A binder at this site on the bacterial putative glutathione-dependent formaldehyde-activating enzyme faced two kinds of chemistry side by side. The loops carried acidic groups, which are costly to take out of water without a polar partner, while the nearby strands offered aromatic and aliphatic side chains that favor burial.

Target sequence: MHRGSCLCGAVTFSIEAELTDPLACHCKQCRQQSGHFFAAIHAPKDAVTFACQDGLTWYRASDLAARGFCRECGSTLFWRADDGDGIAVALASLDRPTGVSLGRHVWVNGKGDYYDIADGLPQHEGFGE

Starting nanobody (VHH): QVQLVESGGALVQPGGSLRLSCAASGFTVSKSLVRWYRQAPGKEREWVATISGRSGYTAYEDSVKGRFTISRDDARNTVYLQMNSLKPEDTAVYYCAKVRSVGFGGPEILSWGQGTQVTVSS

Computed backbone of the complex, before any changes:
């Protein structure tokens, strides 16, 4: 079981599933919302249980998916596609230990010009396979 | 085999209404992302409206909000675009498309329909 929260605690949750596919997304929307690349893992939607969701707000930056954040403190927490059963959860919102390390970079074609990726991990222009 | 067939395009006067249909086969519209696009002469195809299969969420391009409504009939496996208060700038070939979200990005177009012509002129 993994526990996580936003900065202020108005969104608090647990994940009872394996954390899969830890990645960094460099697309413009992810960078705008998170303030840098969005580092996330994937889990089944039904594996996420909220202890508190008073601050949870969903923003639809696209017609395909919604982005979850805390309206009280601004923490970026989730990305959820409408036509899937998975949810991406911000790694930064999880309590240590997570048991994972970043494995790849996605949407590098949207990367900001103010940093380099130098960790040697695979880089994909889009999402990759 | 995935197919989408549009129908209902016509010549209408400004202020008129039309309902376009997109009959789908080879997939279930209630479990898929379906979009309407349009292409005016000499222009790129542009997104018009989306309906999300599982949640039923709908979204619209700004210039059509309040005038167009996307909907579906799950029993007929068909998506509709109700177009009201039509303007000359709505003149285009209208396409429906099956799409998917591609991890934080997208869309990926999985299949296009053949298109139906809408012409708005006095």
């Amino acid at each position: 079981m993994h526990r996580g929260s936003c900065l202020c605690g108005a969104v608090t949750f647990s994940i009872e599933a394996e954390l899969t596919d830890p990645l960094a997304c460099h697309c413009k929307q992810c960078r705008q919302q998170s303030g840098h690349f969005f580092a996330a893992i994937h889990a089944p939607k039904d594996a996420v249980t909220f202890a508190c969701q008073d601050g949870l707000t969903w923003y639809r930056a696209s017609d395909l998916a919604a982005r979850g954040f805390c309206r009280e403190c601004g923490s970026t927490l989730f990305w959820r596609a409408d036509d899937g059963d998975g949810i991406a959860v911000a790694l930064a919102s999880l309590d240590r230990p997570t048991g994972v390390s970043l494995g790849r970079h996605v949407w590098v074609n949207g990367k900001g010009d103010y940093y380099d990726i130098a960790d040697g991990l695979p880089q994909h222009e889009g999402f990759g396979e | 085999q995935v197919q989408l067939v549009e129908s209902g395009g016509a010549l209408v006067q400004p202020g008129g209404s039309l309902r376009l249909s997109c009959a789908a086969s080879g997939f279930t519209v209630s479990k898929s992302l379906v979009r309407w696009y349009r292409q005016a002469p000499g222009k790129e195809r542009e997104w018009v409206a989306t309906i999300s299969g599982r949640s039923g969420y709908t979204a619209y391009e700004d210039s059509v909000k309040g005038r167009f409504t996307i909907s579906r009939d799950d029993a007929r496996n068909t998506v509709y675009l109700q177009m009201n208060s039509l303007k000359p700038e709505d003149t285009a070939v209208y396409y429906c498309a099956k799409v998917r979200s591609v991890g934080f990005g997208g869309p990926e177009i999985l299949s296009w329909g053949q298109g139906t012509q809408v012409t708005v002129s006095s």

All structures and binding outcomes here were computed, and none was measured. Residues were numbered sequentially along each chain, without an antibody numbering scheme. Each round compared one swap in the binder with the incumbent, the best design up to that point.

## Round 1: P107D

Predicted affinity fell with P107D in CDR3, and the starting design stayed the incumbent. The proline had rested against target L64, whereas the variant could not be placed with confidence. A charge beside leucine or a loss of loop stiffness may have been responsible.

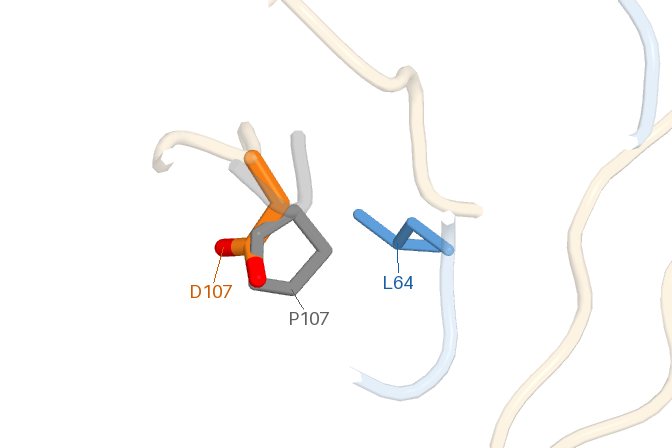
P107D near target L64, with the old side chain gray, the new one orange and target residues blue. Here and below, any dashes link polar atoms that lie close in one sampled model; the text goes by what most predictions agree on, which may be fewer bonds.

## Round 2: G103P

G103P in CDR3 raised predicted affinity sharply and was carried forward. Proline kept glycine's backbone hydrogen bond to target W107 and added contact with target F127, while binder Y57 gained contact with target D63. The ring probably supplied nonpolar surface and steadied the loop in a suitable shape.

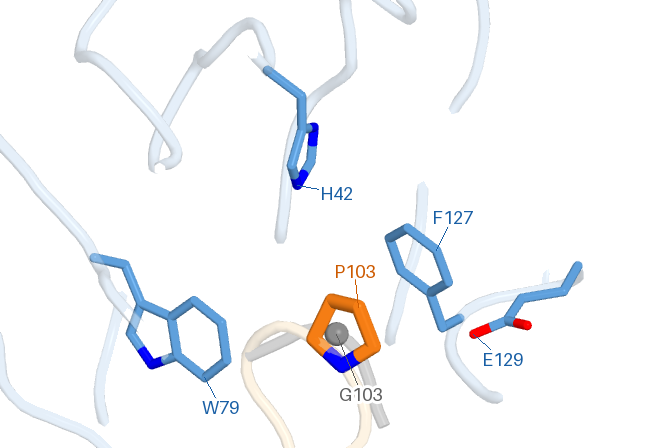
G103P with target H42, W79, F127 and E129.

## Round 3: R35D

The CDR1 swap R35D was expected to hurt badly and was dropped. Arginine had formed a salt bridge with target D63, and no reliable pose emerged with aspartate. The reversal of charge likely turned an attraction into a repulsion.

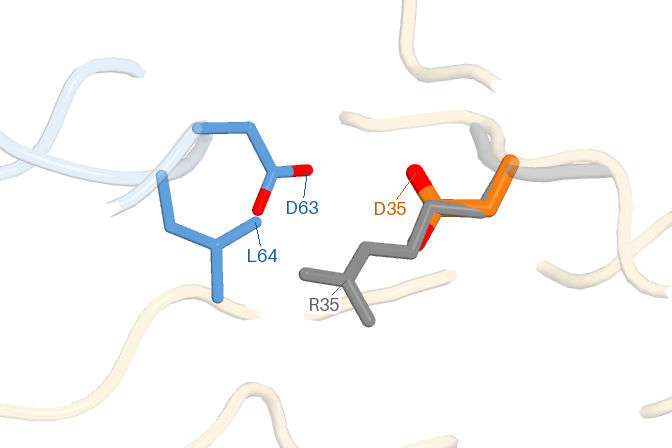
R35D laid onto the incumbent's pose, beside target D63 and L64.

## Round 4: V99N

With V99N in CDR3, predicted affinity fell steeply, so valine stayed. It had made no consistent contact with the target, and the variant's placement was uncertain, leaving the loss unexplained by contacts. Valine may have supported the loop's own structure.

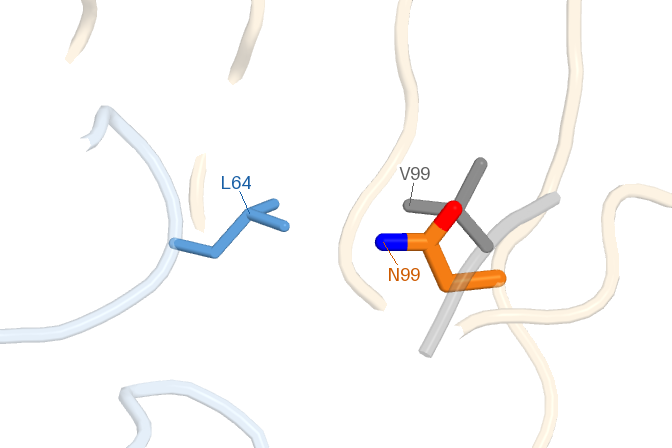
V99N overlaid on the incumbent's pose, near target L64.

## Round 5: G106M

G106M in CDR3 lowered predicted affinity and was set aside. Glycine had grazed target L64, and methionine only brushed target W107. Meanwhile binder V102 lost contact with target W107, and binder F104 with target L23 and F127, suggesting that the added side chain displaced its neighbors in the loop.

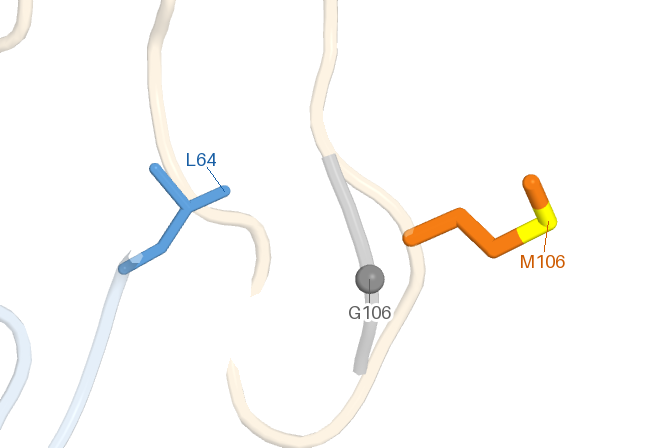
G106M beside target L64.

## Round 6: S101A

S101A in CDR3 was expected to help, and the variant became the incumbent. Alanine retained serine's backbone hydrogen bond to target D83 and also lay against target L64, although binder A59 lost contact with target D63. A methyl group plausibly suited the leucine better than a hydroxyl did.

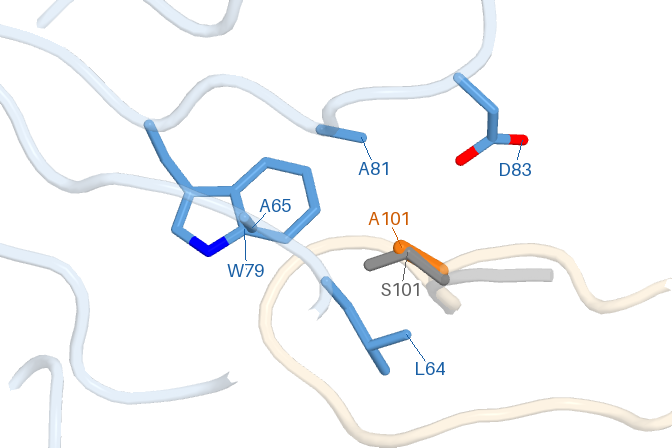
S101A among target L64, A65, W79, A81 and D83.

## Round 7: T50V

Predicted affinity dropped with T50V in CDR2, and the incumbent held. Both residues sat against target D63, but only threonine hydrogen-bonded to it. Because the two are nearly the same shape, the comparison pointed to the hydroxyl as the useful feature.

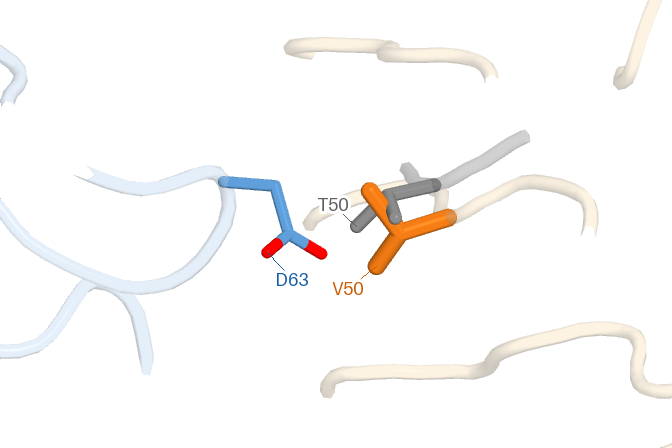
T50V next to target D63.

## Round 8: S52Y

S52Y in CDR2 brought a large fall in predicted affinity and was discarded. Tyrosine kept serine's contact and hydrogen bond with target D82 and also reached target L64 and D83. Binder G53 gained a backbone hydrogen bond to target D83, and binder P103 met target W79. However, binder W47 and T50 both came away from target D63, breaking the threonine's hydrogen bond. The bulky ring apparently made its new contacts at the expense of more valuable ones.

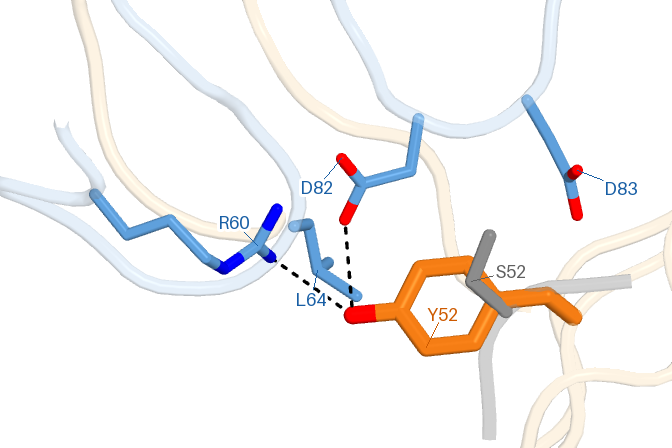
S52Y with target R60, L64, D82 and D83.

## Round 9: F104I

Predicted affinity plunged with F104I in CDR3, so phenylalanine remained. Its ring had nestled among target L23, C25, C30, F38, W79, A88 and F127, while the isoleucine variant yielded no trustworthy pose. Hydrophobicity alone seemed insufficient for this pocket, which probably needed the reach and flat face of the ring.

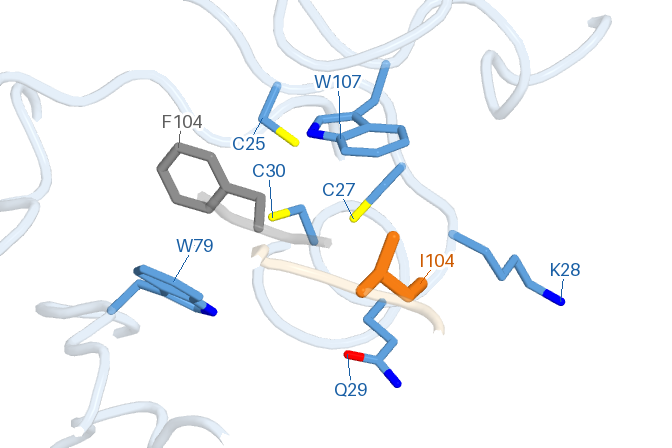
F104I laid onto the incumbent's pose, with target C25, C27, K28, Q29, C30, W79 and W107.

## Round 10: L33S

Predicted affinity rose with L33S in CDR1, and the swap was kept. Leucine had leaned on target L64, D82 and D83, whereas serine hydrogen-bonded to that D83 through both backbone and side chain. Binder V99 also gained contact with target L64. Against this, binder W47 lost contact with target D63, binder R54 its salt bridge to target D85, and binder A101 its backbone bond to target D83. On balance, a small donor appeared to suit the acidic loop better than a hydrocarbon.

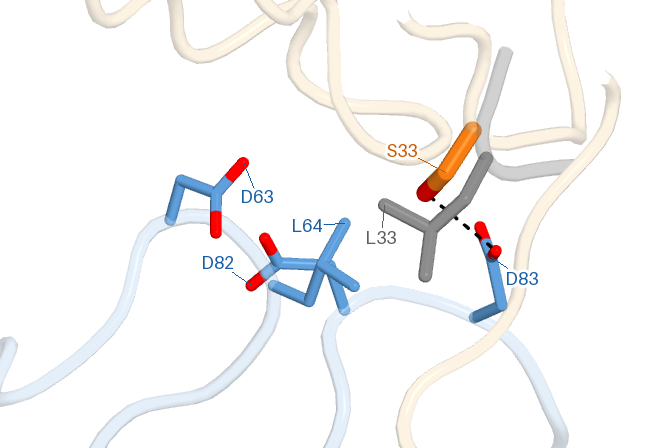
L33S with target D63, L64, D82 and D83.

## Round 11: Y57F

Y57F in CDR2 left predicted affinity about level and was not adopted. Either ring lay against target R60 and D63, suggesting that the tyrosine hydroxyl added little in this design.

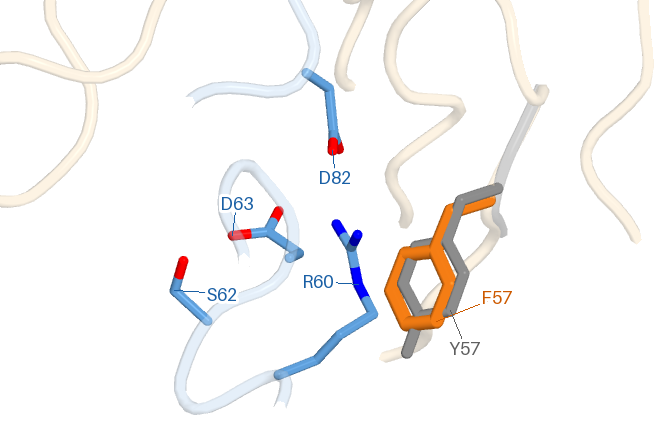
Y57F near target R60, S62, D63 and D82.

## Round 12: G53R

G53R in CDR2 was expected to hurt, and glycine stayed. Where glycine had only skimmed target D82 and D83, arginine pressed against both, hydrogen-bonded to the backbone of target G84 and formed a salt bridge with target D85. These gains did not explain the result. The cost of desolvating and ordering a long charged side chain may have outweighed them.

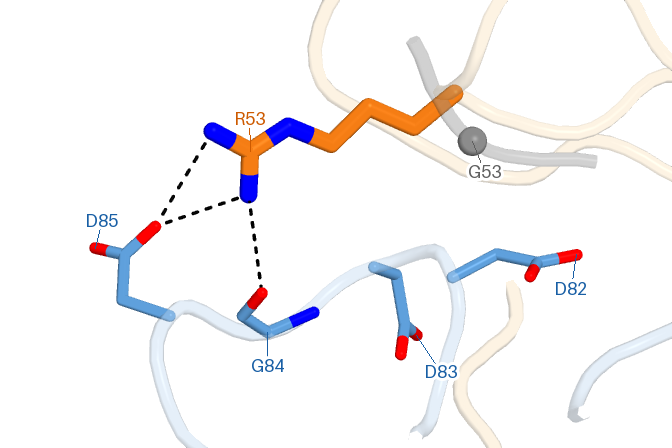
G53R alongside target D82, D83, G84 and D85.

## Round 13: K31R

Predicted affinity hardly moved with K31R in CDR1, and the incumbent stood. Lysine and arginine each made only glancing contact with target D83, as might be expected at the rim of an interface.

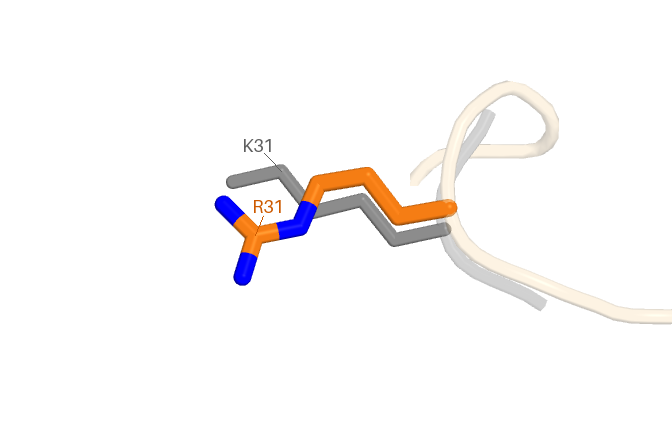
K31R, with no target residue close enough to be drawn.

## Round 14: K31Y

K31Y also made little difference to predicted affinity, so lysine was retained. Tyrosine, like lysine, scarcely reached target D83. The positive charge at this CDR1 position therefore seemed dispensable.

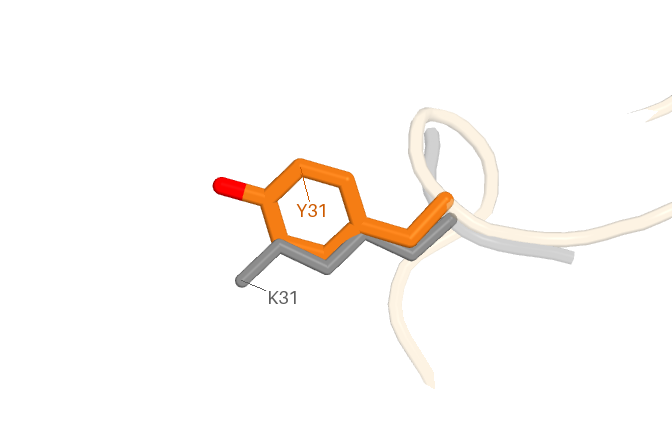
K31Y, shown without target residues because none lay near enough.

## Round 15: R35Y

R35Y in CDR1 cut predicted affinity severely and was rejected. Tyrosine traded the salt bridge with target D63 for contact with target L64, and binder T50 lost its hydrogen bond to the same aspartate. Binder R54 regained its salt bridge to target D85 and binder P107 touched target L64, but these apparently could not make up for depriving target D63 of those polar partners.

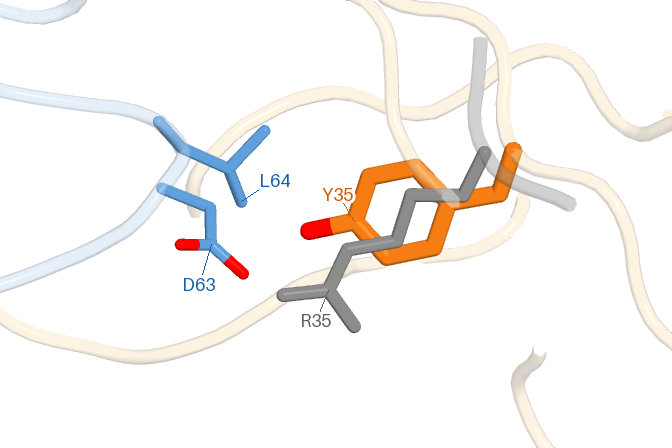
R35Y beside target D63 and L64.

## Round 16: R35K

Predicted affinity fell with R35K, and arginine stayed in CDR1. Lysine preserved the salt bridge to target D63 and added contact with target L64, so the contacts alone did not account for the loss. The fall was milder than with aspartate or tyrosine, suggesting that positive charge mattered and that arginine's flat guanidinium group paired best with the carboxylate.

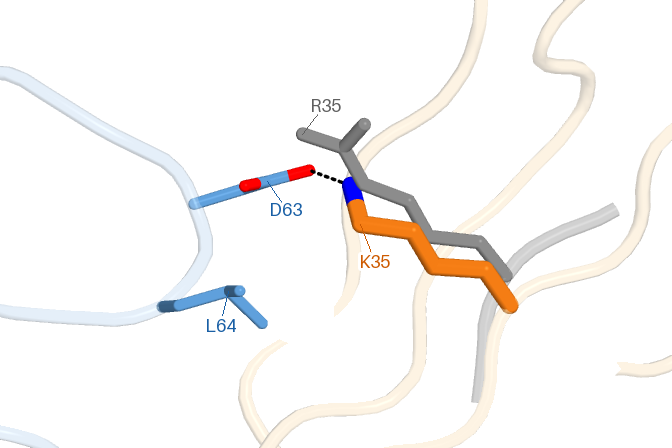
R35K beside target D63 and L64.

## The final design and what the predictions favored

The best design combined G103P, S101A and L33S. Its predicted affinity was far above that of the start, and its interface was modelled with confidence.

Final sequence: QVQLVESGGALVQPGGSLRLSCAASGFTVSKSSVRWYRQAPGKEREWVATISGRSGYTAYEDSVKGRFTISRDDARNTVYLQMNSLKPEDTAVYYCAKVRAVPFGGPEILSWGQGTQVTVSS

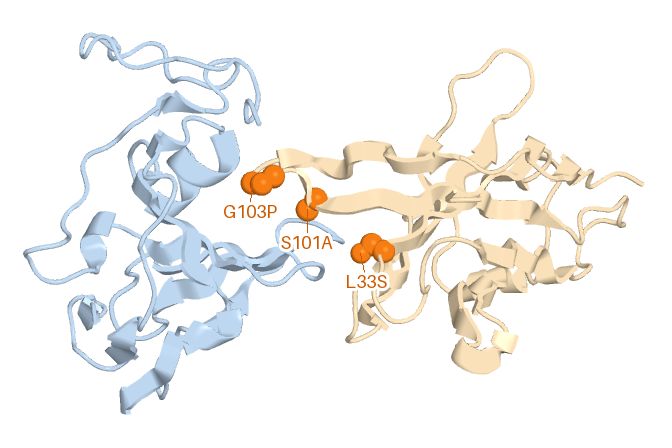
The whole final complex, with the target pale blue, the binder pale orange and the side chains that differ from the start as orange spheres.

On the nonpolar side of the site, the predictions favored an aromatic anchor at binder position 104, where phenylalanine sat among target L23, C25, C30, F38, H42, W79, A88 and F127. Compact nonpolar residues led up to it. Binder V99 and A101 met target L64, binder V102 met target W107 and F127, and binder P103 lay against target W79 and F127 while its backbone bonded to target W107. Binder R100 added a salt bridge to target E129, though no swap tested it.

At the acidic loops, the predictions favored well-placed donors: binder R35 and T50 for target D63, and small hydroxyl residues, binder S52 and S33, for target D82 and D83 respectively. Either tyrosine or phenylalanine served at binder position 57, and position 31 tolerated both swaps tried.

The binder changes expected to hurt were replacing R35, removing the T50 hydroxyl or the F104 ring, adding bulk at 52, 53 or 106, and introducing asparagine at 99 or aspartate at 107. Extra contacts did not by themselves raise predicted affinity, and the favored designs all kept the pocket filled and target D63 paired.